Student: The target is a helix-turn-helix domain-containing protein from Aurantimonadaceae.

Target sequence: MTEAEAVSLKEAARRVRLSVDTIRRLNAKHGIGRQMGPRSPIEVSMPAVVMLRHGDLEALELLRLGRRQEPAVRRYLELAGSVQG

Starting binder: STYTETATVEVTDKKGKTHTMTITLTSKPSDHKITSATFDPKDRTAKVTFDGKVKAMDYIASGVDENGKEYDGVPMKSDDKNAVNVDLYPKQ

Computed backbone of the complex, before any changes:
Amino acid sequence: MTEAEAVSLKEAARRVRLSVDTIRRLNAKHGIGRQMGPRSPIEVSMPAVVMLRHGDLEALELLRLGRRQEPAVRRYLELAGSVQG
Amino acid sequence: STYTETATVEVTDKKGKTHTMTITLTSKPSDHKITSATFDPKDRTAKVTFDGKVKAMDYIASGVDENGKEYDGVPMKSDDKNAVNVDLYPKQ
Repeated sequence: MTEAEAVSLKEAARRVRLSVDTIRRLNAKHGIGRQMGPRSPIEVSMPAVVMLRHGDLEALELLRLGRRQEPAVRRYLELAGSVQG
Repeated sequence: STYTETATVEVTDKKGKTHTMTITLTSKPSDHKITSATFDPKDRTAKVTFDGKVKAMDYIASGVDENGKEYDGVPMKSDDKNAVNVDLYPKQ
């Protein structure tokens, strides 16, 4: 997860129209975020959230493996970047 | 057009209590009909089977139990090409 892809739980929830608690649970289940310290806010990978919202576990696995040049992954990187709201 | 299908499935929570969940799946490209829905307590997901091949990415899902409690649904790829696995998360 790059710094440009990291978003707050609230921002991720807003962009994909899920609850904040759901984003938190997706992170717990799929490991899509980070917490820099025990009292720091949780951040999640916006491309990974979009992949999960659409059930694309194959893309998510490729993202985890660092296969960011795969077309299946790049489409989500572009979607997450283009939705700069 | 937007197509909406609903199914009712008995789900078991982690305490062993059963709930009736009404799952709604909405798609624009897919007009397939749901033929069955079953809950997998091991993976804690609802497998929703259709009358033909479907893609999880075509669907948006949600759920509500018998008490009106609302759930977000996350459609996941199933091992069955005719099915979508829906992971359900309480909104509160």

Tutor: All structures and binding effects here are predicted rather than measured.

Student: Is I60F likely to make the binder stickier toward the target?

Tutor: No, it is predicted to be less sticky. Binder I60, on strand 5, rests against target R53. With the larger ring, the variant finds no reliable pose, so contacts cannot show why.

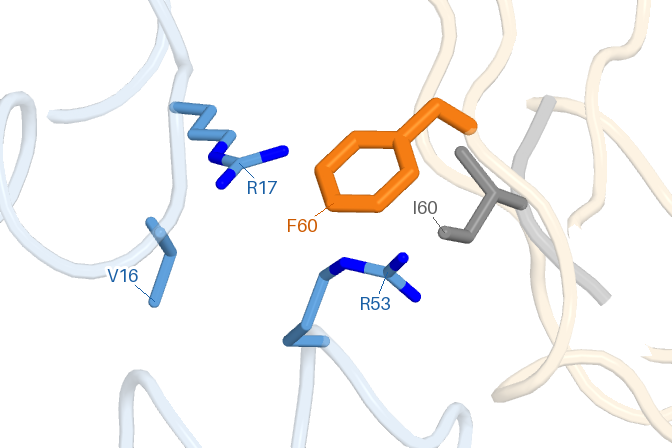
I60F near target V16, R17 and R53, with the old side chain gray, the new one orange and target residues blue. In every panel, a dashed line is a polar contact in that particular model; only those that persist from model to model count as bonds in the text.

Student: Comment on whether A56N/M76W favours or disfavours binding.

Tutor: It disfavours predicted binding. The binder's loop residue A56 grazes target H54, and M76 on strand 6 lies against target L57. The variant's placement is uncertain. Tryptophan may be too bulky there, but either change could be responsible.

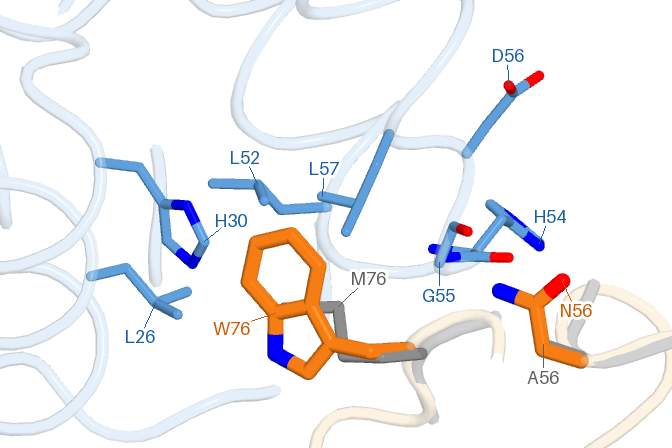
M76W and A56N laid onto the earlier pose, near target L52, H54 and L57.

Student: D87E: keep or toss, binding-wise?

Tutor: Keep; predicted binding improves, making this the incumbent. Binder D87, on strand 7, forms a salt bridge with target K29. Glutamate retains it, packs against K29 and hydrogen-bonds to target H30, probably thanks to its extra methylene of reach. Binder M76 gains contact with target G55, while V74 leaves target L26 and P75 loses its backbone bond to G55.

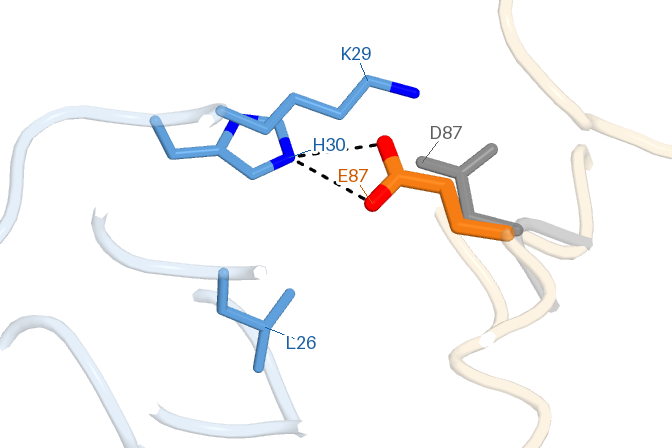
D87E beside target L26, K29 and H30.

Student: Would Y89V hurt the binder's grip?

Tutor: Yes, modelled binding weakens greatly. Binder Y89, on strand 7, lies across T22, R25 and L26 of a target helix. Valine yields no dependable pose, presumably being too small to cover that surface.

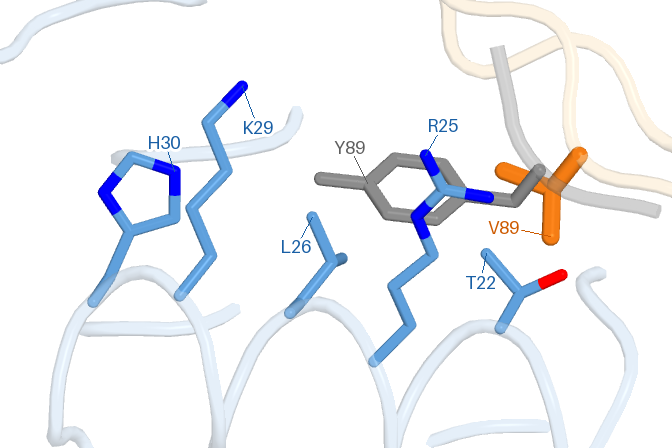
Y89V facing target T22, R25 and L26.

Student: Would A56F/K77R/P90K bind weaker than the incumbent, or stronger?

Tutor: Much weaker, by prediction. Binder A56 skims target H54 and G55, loop residue K77 has a backbone bond to target G55 and a salt bridge to target E58, and P90 leans on target R25. No convincing pose remains. Lysine might repel R25, though the three effects are inseparable.

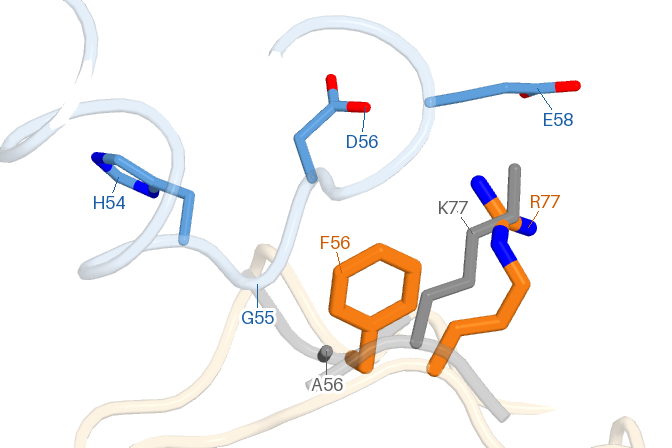
A56F and K77R near target H54, G55, D56 and E58.

Student: Is P75Y/Q92N likely to make the binder stickier?

Tutor: No, it is expected to be far less sticky. Binder P75 only brushes target L52 through G55, and terminal Q92 brushes target D21. Such light contacts explain little, and the variant has no trustworthy placement to inspect.

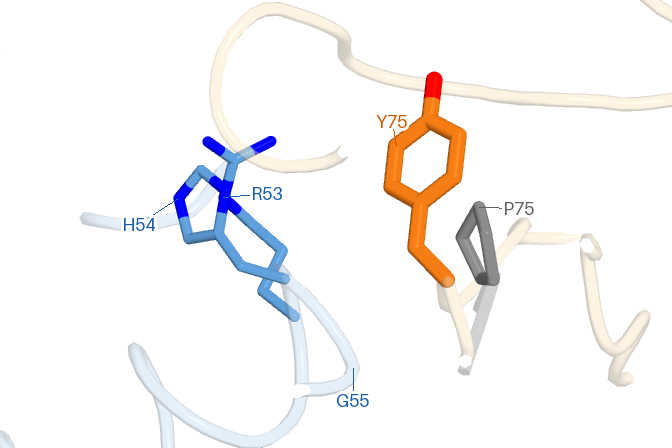
P75Y beside target R53, H54 and G55.

Student: Does V74T/E87L/P90A favour or disfavour binding?

Tutor: It strongly disfavours computed binding, leaving the pose unresolved. In the incumbent, V74 lightly touches target L18, T22 and L52, and P90 meets target R25. Leucine cannot reproduce E87's salt bridge to target K29 or hydrogen bond to H30, a plausible cause that this variant does not isolate.

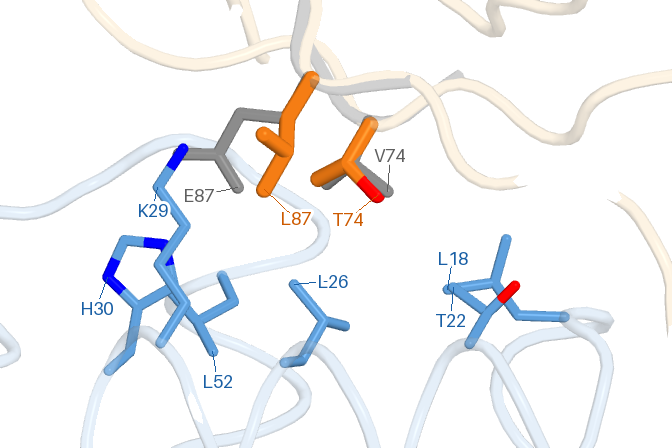
E87L and V74T laid onto the earlier pose, near target L18, T22, K29 and H30.

Student: M57P/Y89F: keep or toss?

Tutor: Toss; predicted binding worsens. The binder's loop residue M57 packs against target H54 and shares a backbone hydrogen bond with it; proline, which lacks an amide hydrogen, hardly touches it. F89 retains tyrosine's packing against target T22, R25 and L26. Binder K77 loses its bridge to target E58, and E87 its bond to target H30. The contacts point toward proline without clearing phenylalanine.

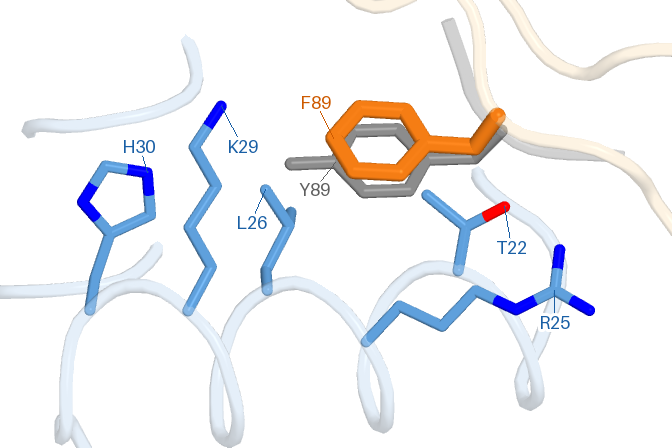
Y89F against target T22, R25 and L26.

Student: Would Y59R/K77R/Y89W hurt the grip?

Tutor: Yes, severely, according to the prediction. This alters binder Y59, which has a backbone hydrogen bond with target R53, along with K77 by target G55 and E58, and Y89 on the target helix. No credible pose emerges. Tryptophan may fit poorly, but K77R also appears in an earlier large loss.

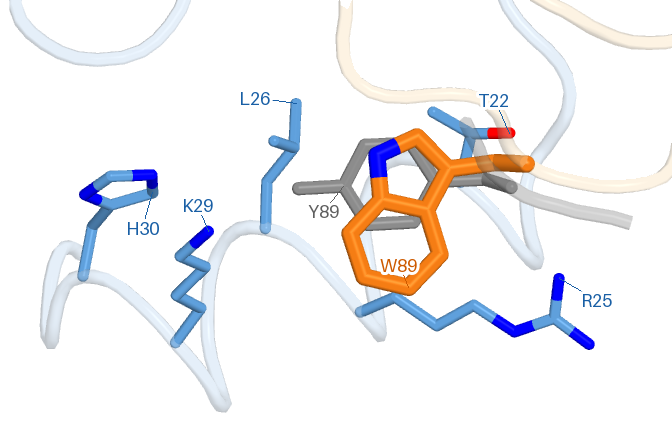
Y89W near target T22, R25 and L26.

Student: Would K91H bind weaker or stronger than the incumbent?

Tutor: Weaker, the prediction says. Either side chain at this binder loop position just grazes target S19. Binder K77 loses its salt bridge to target E58, but the local contacts do not explain why.

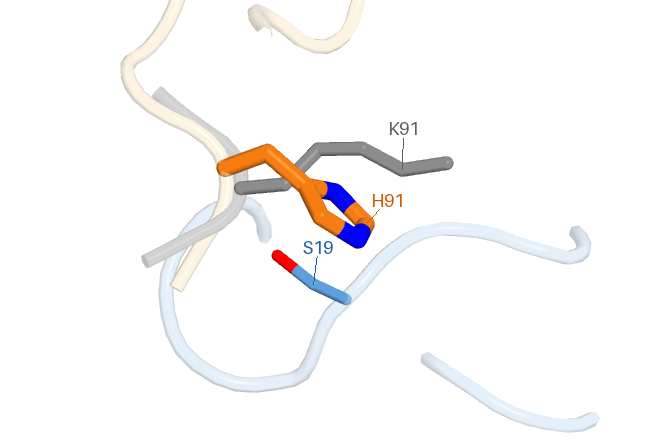
K91H near target S19.

Student: Is R44E/I60F/S78D likely to make the binder stickier?

Tutor: Yes, it is predicted to be stickier and becomes the incumbent. Binder R44, on strand 4, sits near the likewise positive target R25; glutamate makes no lasting contact but plausibly removes repulsion. F60 packs against target R53, which the earlier I60 only brushes. Position 78 has no stable contact either way, while neighbouring K77 switches its salt bridge from target E58 to D56. Since I60F alone is predicted to hurt the starting binder, the ring cannot simply take the credit.

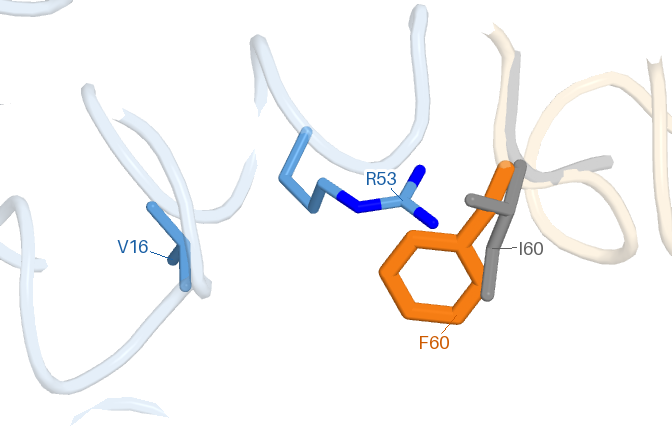
I60F beside target V16 and R53.

Student: Comment on whether E5D/H19T favours or disfavours binding.

Tutor: It favours modelled binding, and both changes carry forward. These positions, on binder strands 1 and 2, make no persistent target contact before or after. Binder E87 gains packing against target H30, but any link to the changes is unclear.

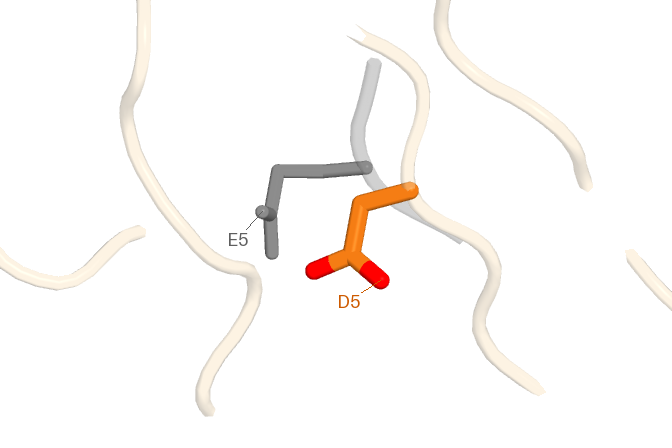
E5D, with no target residue close enough to draw.

Student: F60V/D72N: keep or toss?

Tutor: Toss; predicted binding worsens sharply, with no settled pose. Binder F60 lies against target R17 and R53, and D72, on strand 6, hydrogen-bonds to target S19 and T22. Valine offers less surface, and neutral asparagine is a weaker acceptor than a carboxylate; either could matter.

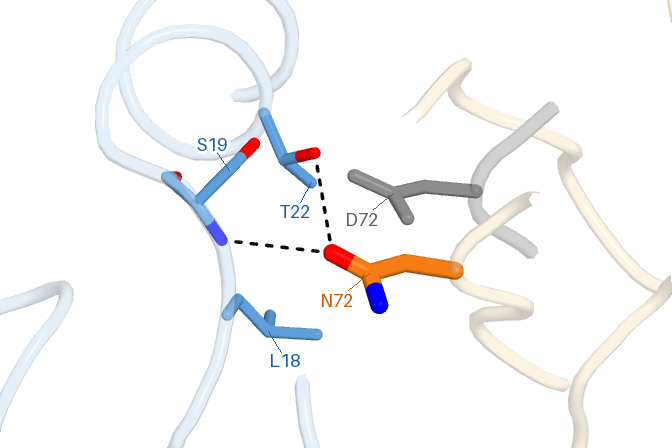
D72N near target L18, S19 and T22.

Student: Would K28E/D72E hurt the grip?

Tutor: No, it improves the predicted grip, giving a new incumbent. Glutamate keeps binder D72's hydrogen bonds to target S19 and T22, adds one to S19's backbone and packs against target L18. Binder V74 also gains packing with target L18, and binder Y89 with target T22. Longer reach is a plausible explanation, although K28E, in a loop without steady target contact, may contribute.

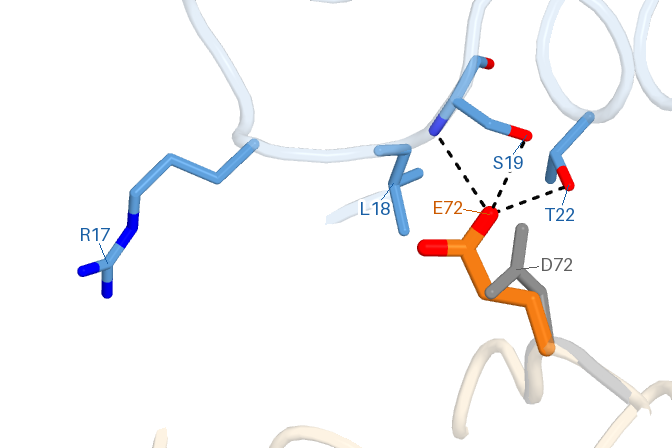
D72E beside target R17, L18, S19 and T22.

Student: Would Y89L/Q92E bind weaker or stronger?

Tutor: Far weaker, as modelled. Leucine still meets target R25 and L26 but misses T22, while binder residue 92 only skims R25 either way. Binder P90 gains a backbone bond to R25, but D43 loses one to target K29, and E87 loses packing against target H30. Alongside Y89V and Y89W, this suggests that tyrosine's particular size and shape matter.

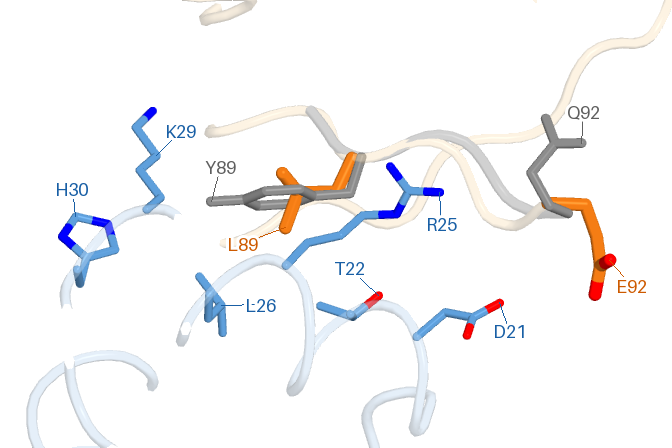
Y89L and Q92E near target D21, T22, R25 and L26.

Student: Is F60S/P90D likely to make the binder stickier?

Tutor: No, predicted binding is about unchanged, so the incumbent stays. Serine gives up packing against target R17 and R53. Aspartate forms a salt bridge and a backbone hydrogen bond with target R25, which the incumbent's proline only brushes. Gain and loss may cancel.

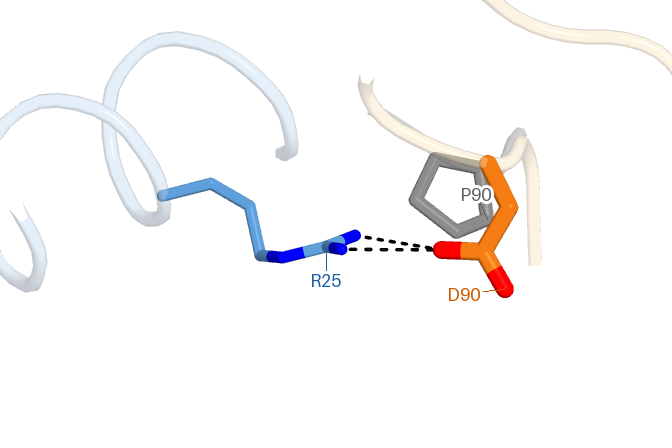
P90D beside target R25.

Student: Does D43A/A56M/F60L favour or disfavour binding?

Tutor: It heavily disfavours predicted binding. Binder loop position 43 keeps its backbone bond to target K29. M56 settles against target H54 as binder M57 loses that packing, perhaps displaced. L60 loses target R17 and scarcely reaches R53. No single change can be blamed.

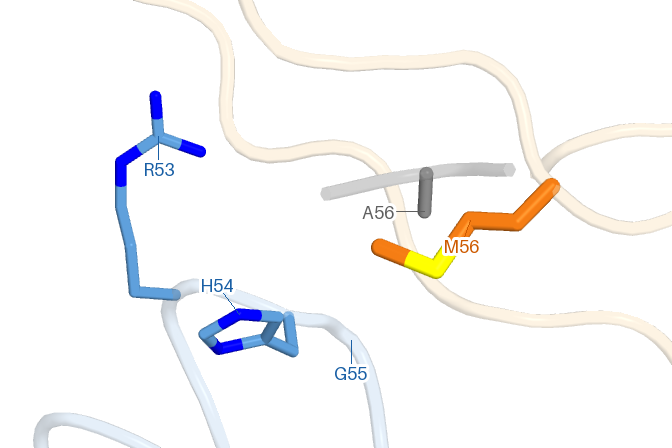
A56M near target R53, H54 and G55.

Student: D43F/Y59H/F60L: keep or toss?

Tutor: Toss; computed binding is much worse. F43 trades a backbone bond to target K29 for packing against target A28 and K29. H59 and L60 lose steady target contact, including with R53. Binder M57 and E87 also lose packing against target H54 and H30, respectively. These losses apparently outweigh the new packing.

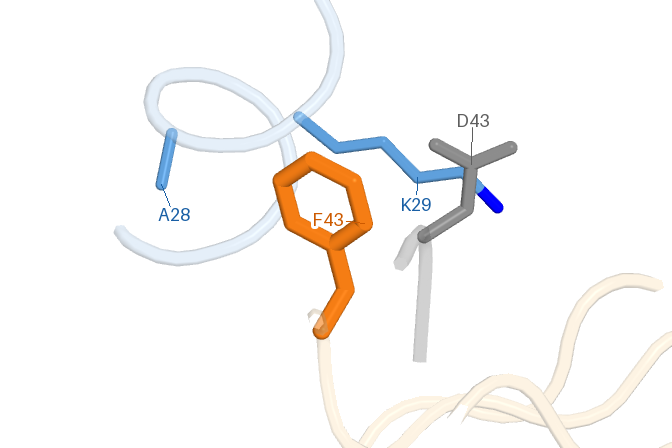
D43F near target A28 and K29, with the old binder laid onto the new pose.

Student: Which design comes out best overall?

Tutor: The one carrying E5D/H19T/K28E/R44E/I60F/D72E/S78D/D87E. It is predicted to bind far better than the start, with a confidently modelled interface.

Final binder: STYTDTATVEVTDKKGKTTTMTITLTSEPSDHKITSATFDPKDETAKVTFDGKVKAMDYFASGVDENGKEYEGVPMKDDDKNAVNVELYPKQ

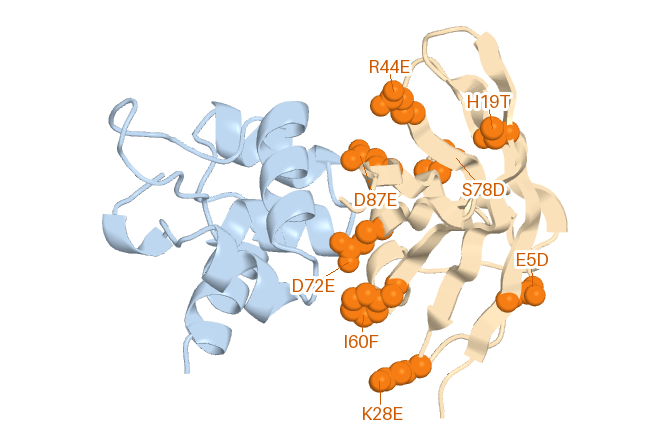
The final complex, with the target pale blue, the binder pale orange and side chains that differ from the start as orange spheres.

Student: What does this target want from a binder?

Tutor: The predictions favour glutamate at binder 87, reaching target K29 and H30, and apparently at 72, reaching target L18, S19 and T22. They favour tyrosine at 89, spanning target T22, R25 and L26. Supporting these, binder M57 rests on target H54, V74 on L18, and M76 on L52, G55 and L57, while K77 pairs with target D56. Backbone hydrogen bonds join binder 43, 59 and 77 to target K29, R53 and G55. Binder F60 covers target R17 and R53, though its value depends on context.

The predictions argue against small or aliphatic residues at 89. More tentatively, because the changes come in groups, they discourage positive charge near target R25, neutral residues at binder 72 or 87, proline at 57, and added bulk at 56, 75 or 76.